Fitting a minibinder to a helical surface of a decarboxylase

A surface that mixes exposed hydrophobic side chains with charged groups and backbone poses a double problem: a binder must cover the greasy parts without stranding the polar ones. The target here was such a surface on 2-oxo-4-hydroxy-4-carboxy-5-ureidoimidazoline decarboxylase from jawed vertebrates, and the binder had 78 residues. Nothing below was measured; structures and outcomes alike were computed.

Target sequence: MDLNTINSMSYEQFLDTFGNIIERCPLVTAAIWSQQPFASVTELENRVFDFIESLPLAGKEGILRCHPDLAGRDLMRGTLTDESQNEQAQAGLTLLSAKEKETLGFLNLQYKAKFGFPFVICAKMSDKNKIMQELGSRLQNEQSEELQKGIAEVKKICHLRICDLFLNEKLPTKL

Starting binder: GLTRKERALLTLAQSMAAFFKNAGDNEKNVKRGVDVLKDFITKHYSREDQLAVVAFLEARATTEAHRRHFARLRRYVQ

Backbone model:
């Protein structure tokens, strides 16, 4: 996919391609579509980040609330978005023991009860052990710190998803 | 002037106004844009902030698609 193609997309095409770079939050994609043309992939990414940072507190918390629980019911039932399903599987969250599932489920509930949004971490840059450790330690943090950490993780996820759209090369059929 | 919250709310409203300006009288694009906006603000914003966003968009409506779908949005958030 190249910039000329992106800069000529209709809103429907743009939303179908980029609608989930921020998990289950197509509002972000709608907000930046009108900023075509983009001079680079980096500019497109920066527009997404600038929009998120421009949101009031409630909006940033809303971004976080769009994200699924790690190793939750949707992962086990296969009802996550394709991106989230692949990311959580890559982190090993489909291979948890029954005890690990129960522990992570309980910690997820505690985190959401304390902060009002789910625990967000870039699963693709992590593994199940790190995820368990981070969730336990981040439960101790203050509300404002966790908002900032959660948004930082959203940006990492977004960056990797954008990279996959532009740099995800499959083997050519004529090798 | 405006508080940080008020400025941030206007930035959202301005971004969506730019979207709707580009969508023009395209019924499908306007409807889909209103639907994604409605879903986000009704879940996460106060009713006062929802009404402020709707009012901002209504003031900038230039097509029948805008007027029809912003009126629907207002009825939903009222």
């Amino acid at each position: 996919m190249d910039l000329n193609t992106i800069n000529s997309m209709s809103y429907e095409q743009f939303l179908d391609t980029f609608g989930n770079i921020i998990e289950r939050c197509p509002l972000v994609t709608a907000a930046i579509w009108s900023q075509q043309p983009f001079a680079s992939v980096t500019e497109l990414e920066n527009r997404v980040f600038d929009f998120i940072e421009s949101l009031p507190l409630a909006g940033k918390e809303g971004i976080l609330r769009c994200h699924p629980d790690l190793a939750g019911r949707d992962l086990m039932r296969g009802t996550l978005t394709d991106e989230s399903q692949n990311e959580q599987a890559q982190a090993g969250l489909t291979l948890l023991s029954a005890k690990e599932k129960e522990t992570l489920g309980f910690l997820n509930l505690q985190y959401k009860a304390k902060f009002g949004f789910p625990f967000v971490i870039c699963a693709k840059m992590s593994d199940k052990n790190k995820i368990m450790q981070e969730l336990g330690s981040r439960l101790q943090n203050e509300q404002s710190e966790e908002l900032q950490k959660g948004i930082a993780e959203v940006k990492k996820i977004c960056h990797l998803r954008i990279c996959d759209l532009f740099l995800n090369e499959k083997l050519p059929t004529k090798l | 002037g405006l508080t940080r919250k008020e400025r941030a709310l206007l930035t959202l409203a301005q971004s969506m106004a730019a979207f709707f300006k580009n969508a023009g009288d395209n019924e499908k694009n306007v409807k889909r844009g209103v639907d994604v906006l409605k879903d986000f603000i009704t879940k996460h914003y106060s009713r006062e902030d929802q009404l402020a966003v709707v009012a901002f968009l209504e003031a900038r409506a230039t097509t029948e698609a805008h007027r029809r779908h912003f009126a629907r949005l207002r009825r939903y958030v009222q």

The binder laid its first two helices across a site running from the target's Tyr11 and Trp33, past Leu27, to Pro56 and the helix beyond it.

Trial 1 made G33W in the binder's second helix, where the glycine only grazed the target's Tyr11. With G33W in place, the binder was predicted to fall far short of the running best, still the starting design. The variant could not be placed reliably on the target. Probably the helix lay too close here to admit an indole ring.

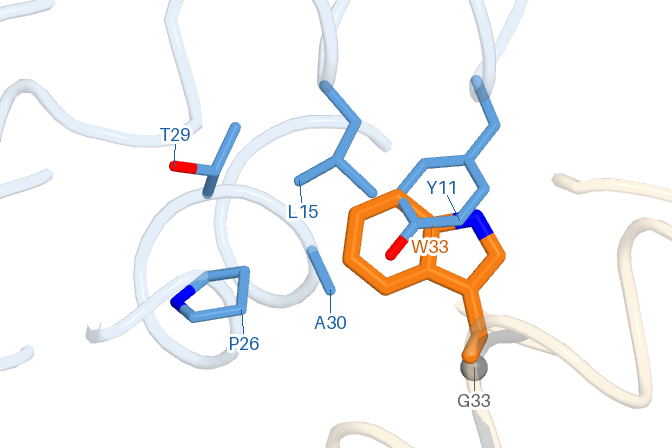
G33W laid onto the earlier pose near target Tyr11, Leu15 and Pro26, with the old side chain gray, the new one orange and target residues blue. Dashes in these pictures mark polar contacts in a single prediction; the text goes by what most predictions agree on, which may be fewer bonds.

Trial 2 made K5E in the first helix, replacing a lysine that brushed the target's Pro56. Modelled binding moved sharply upward, and the mutation was kept. Glu5 lay against target Pro56 and Leu57 and hydrogen bonded to the Leu57 backbone, while binder Ala8 lost target Leu55. Leu57 begins a helix, where backbone amides are typically exposed, so a carboxylate plausibly suited the spot much better than an amine.

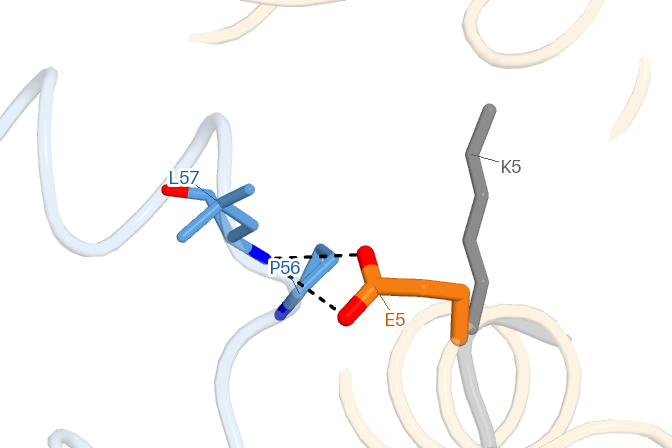
K5E beside target Pro56 and Leu57.

Trial 3 combined F19M in the first helix with V36I in the second. Phe19 had touched target Tyr11, Ala30 and Trp33, and Val36 had touched Pro26 and Leu27. The pair strengthened predicted binding and was carried forward. Met19 retained only Tyr11, whereas Ile36 added target Leu15. Binder Met16 also reached target Ala31, and binder Arg32 formed a salt bridge with target Asp16. Isoleucine's extra carbon may have filled a gap, but neither mutation was tested alone.

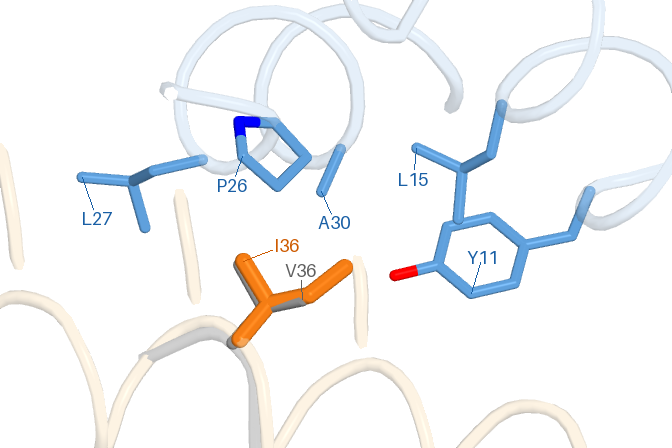
V36I among target Leu15, Pro26 and Leu27.

Trial 4 reversed two charges with E5K and R32E. Glu5 had held target Pro56 and Leu57, while Arg32, in the second helix, had rested on target Tyr11 and Leu15 and paired with Asp16. Carrying both, the modelled complex appeared far less stable than the running best. Neither new residue kept a steady contact, and binder Ile36 lost Leu15. Lys5 had already fared poorly, so Glu32's share was unclear, although repulsion from target Glu12 and Asp16 seemed plausible.

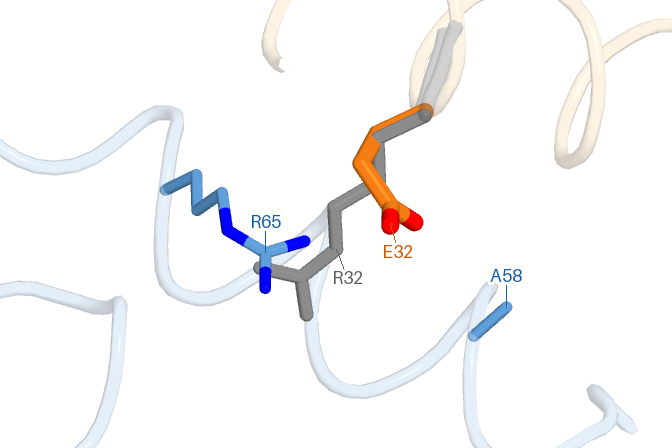
R32E, with the old binder laid onto the new pose and target Ala58 and Arg65 drawn.

Trial 5 made M16L in the first helix, where methionine lay against target Leu27 and Ala31. This variant underperformed the running best in predicted binding. Leu16 made only glancing contact with those residues, although binder Arg32 gained a salt bridge to target Glu12. The shorter, branched side chain probably fitted less well than flexible methionine.

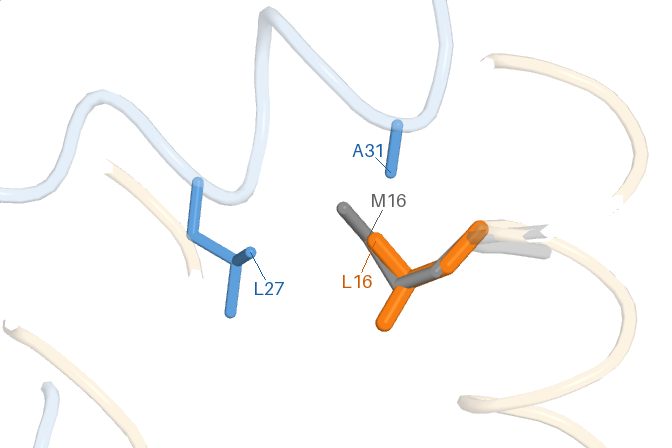
M16L opposite target Leu27 and Ala31.

Trial 6 paired A8W with F40W. Ala8, in the first helix, had touched target Pro56; Phe40, in the second, had sat among target Cys25, Leu27, Gly59, Gly62 and Ile63. With both tryptophans in place, the binder was predicted to bind far more weakly than the running best. Trp40 kept the same neighbours, and Trp8 added target Ser54 and Leu55, hydrogen bonding to the Ser54 backbone. However, binder Glu5 lost its hold on Leu57, hydrogen bond included, and binder Ser15 left target Phe51. Added bulk may have displaced the first helix, though the blame could not be divided.

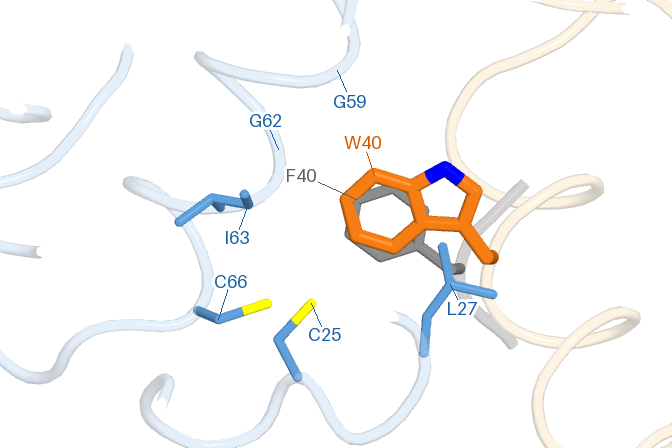
F40W among target Cys25, Leu27, Gly59, Gly62 and Ile63.

Trial 7 made M16I, again replacing the methionine that touched target Leu27 and Ala31. Computed binding moved downward relative to the running best. Ile16 retained both partners, so the contacts did not explain the loss. Together with the leucine result, it suggested a preference for a long, unbranched chain.

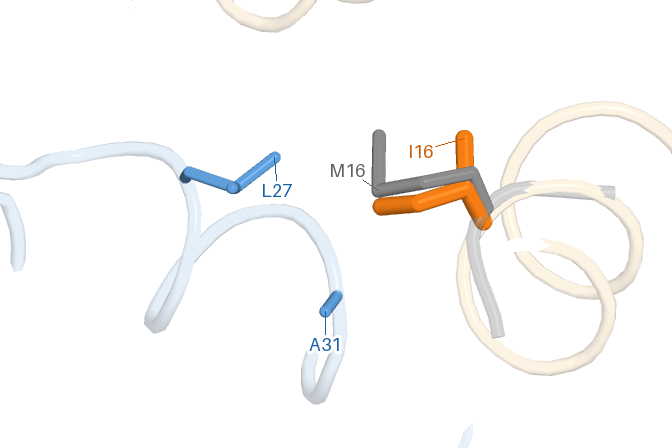
M16I opposite target Leu27 and Ala31.

Trial 8 made L12V in the first helix, where leucine met target Phe51 and Leu55. The mutation left predicted binding essentially unchanged and was not kept. Valine reached the same residues, so a smaller hydrophobic group apparently sufficed.

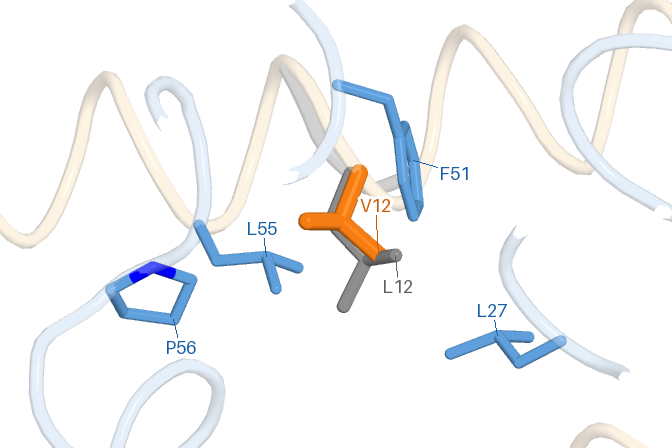
L12V near target Phe51 and Leu55.

Trial 9 made N22K late in the first helix, where asparagine rested against target Trp33 and Ser34. Carrying N22K, the modelled complex appeared more stable, and this variant became the running best. Lys22 preserved those contacts and hydrogen bonded to the Trp33 backbone and to target Gln36. Its length probably brought a donor to acceptors that asparagine could not reach.

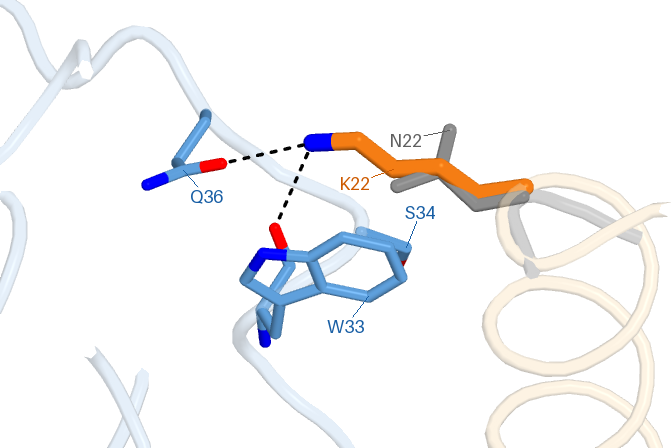
N22K beside target Trp33, Ser34 and Gln36.

Trial 10 made M19A, trimming a side chain that touched target Tyr11. This binder roughly matched the running best in predicted binding, and Met19 stayed. Alanine still touched Tyr11; binder Leu12 gained target Leu27 and binder Met16 gained target Ala30, while Arg32 lost Tyr11. Small adjustments by neighbours may have made up for the missing bulk.

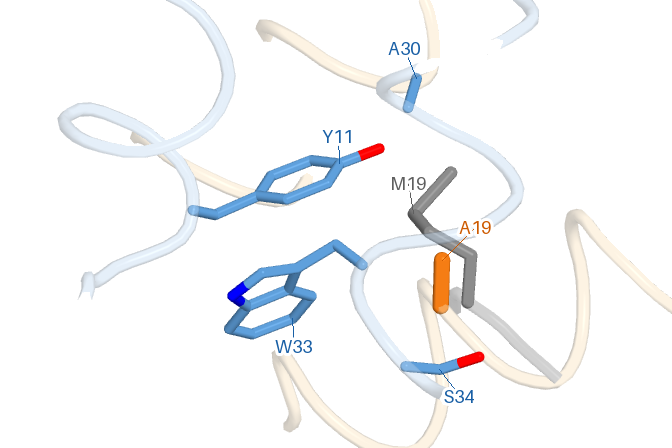
M19A near target Tyr11, Ala30 and Trp33.

Trial 11 made Y45V in the loop after the second helix, where tyrosine covered target Pro56, Ala58 and Gly59. With Y45V in place, predicted binding was about level with the running best, which was retained. Val45 had no lasting contact, binder Phe40 lost target Gly62 and Ile63, and binder Met19 gained target Ala30. The tyrosine apparently contributed less than its contacts suggested.

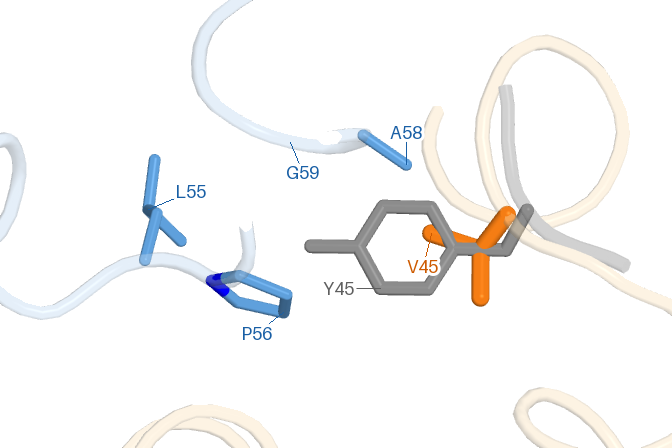
Y45V near target Pro56, Ala58 and Gly59.

Trial 12 combined A18S in the first helix with N29W in the second. Ala18 had skimmed target Ser34, and Asn29 had touched target Tyr11. Modelled binding moved neither clearly up nor down, and neither mutation was kept. Ser18 remained marginal, while Trp29 spread over target Ser10, Tyr11, Glu12 and Trp33. Why that broader coverage brought no gain was unclear.

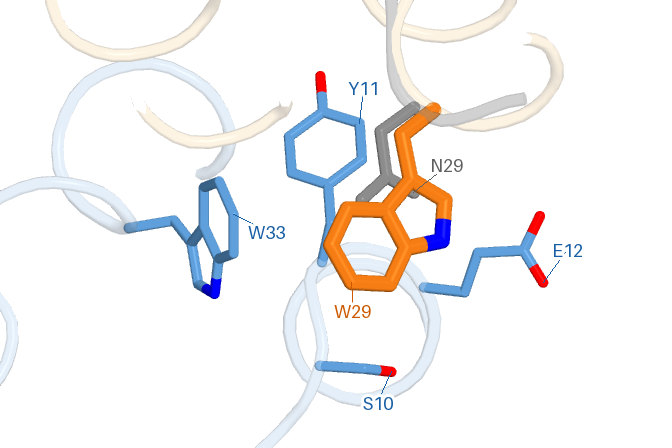
N29W against target Ser10, Tyr11, Glu12 and Trp33.

Trial 13 made A23L in the first helix, where alanine just reached target Trp33. The mutation left predicted binding about the same and was set aside. Leu23 settled against target Tyr11 and Trp33, and binder Met19 gained Ala30, but binder Lys22 lost its backbone hydrogen bond and Arg32 lost Tyr11. The gains and losses may have cancelled.

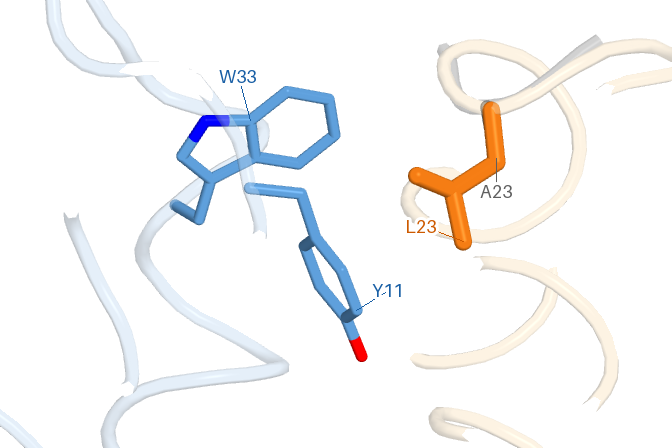
A23L beside target Tyr11 and Trp33.

Trial 14 made F40Y, adding a hydroxyl to the ring lodged among target Cys25, Leu27, Gly59, Gly62 and Ile63. The modelled complex appeared about as stable as the running best, so Phe40 stayed. Tyr40 hydrogen bonded to the Gly59 backbone but gave up Gly62 and Ile63, and binder Tyr45 lost target Ala58. This looked like an even trade of packing for a polar bond.

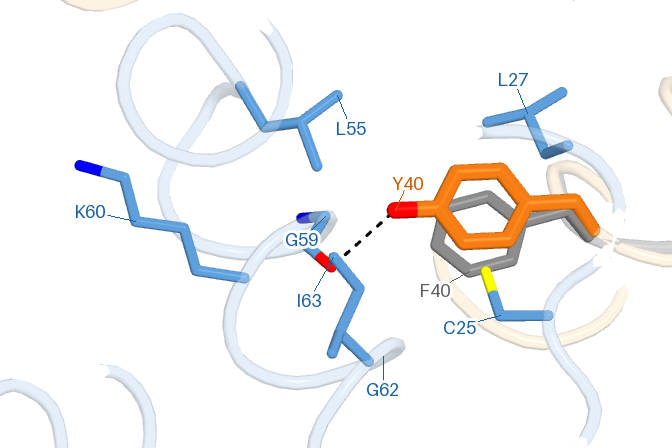
F40Y near target Cys25, Leu27 and Gly59.

Trial 15 made I36V and L37W in the second helix. Ile36 had touched target Leu15, Pro26, Leu27 and Ala30, while Leu37 scarcely met Leu27. This variant underperformed the running best in predicted binding. Val36 lost Leu15 and Ala30, although Trp37 leaned on Leu27 and binder Phe40 gained target Cys66. Poorer filling at position 36 was a plausible cause, but a cost from the tryptophan could not be excluded.

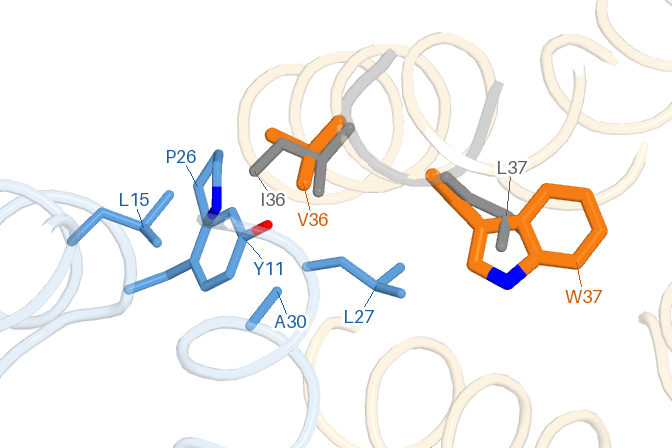
I36V and L37W near target Leu15, Pro26, Leu27 and Ala30.

The best design overall came from trial 9. It carried K5E, F19M, N22K and V36I, had a confidently modelled interface, and was predicted to bind far better than the start.

Its sequence: GLTREERALLTLAQSMAAMFKKAGDNEKNVKRGVDILKDFITKHYSREDQLAVVAFLEARATTEAHRRHFARLRRYVQ

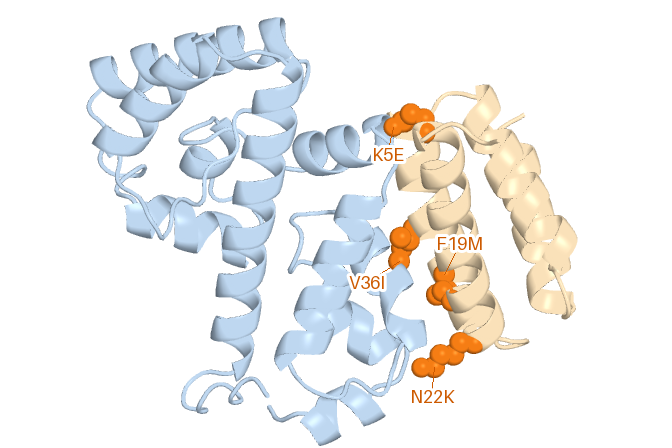
The final complex, with the target pale blue, the binder pale orange and side chains that differ from the start as orange spheres.

For this target, the predictions favored a hydrophobic centre flanked by well-placed polar groups. The clearest preferences were glutamate at binder position 5, meeting the backbone of target Leu57, and lysine at 22, reaching target Trp33 and Gln36. Around target Leu27 they favored unbranched methionine at 16 and accepted phenylalanine or tyrosine at 40. Isoleucine at 36 and arginine at 32, near the target's acidic residues, also looked preferable, though only from paired mutations.

Binder positions 12, 19 and 45 tolerated smaller side chains, and variants with more bulk at 23 or 29 gained nothing. The predictions argued against lysine at 5, leucine or isoleucine at 16, and tryptophan in place of Gly33. They also disfavored tryptophans at 8 and 40 together, Val36 with Trp37, and, less certainly, an acid at 32. New contacts offered little when they came at the expense of existing ones.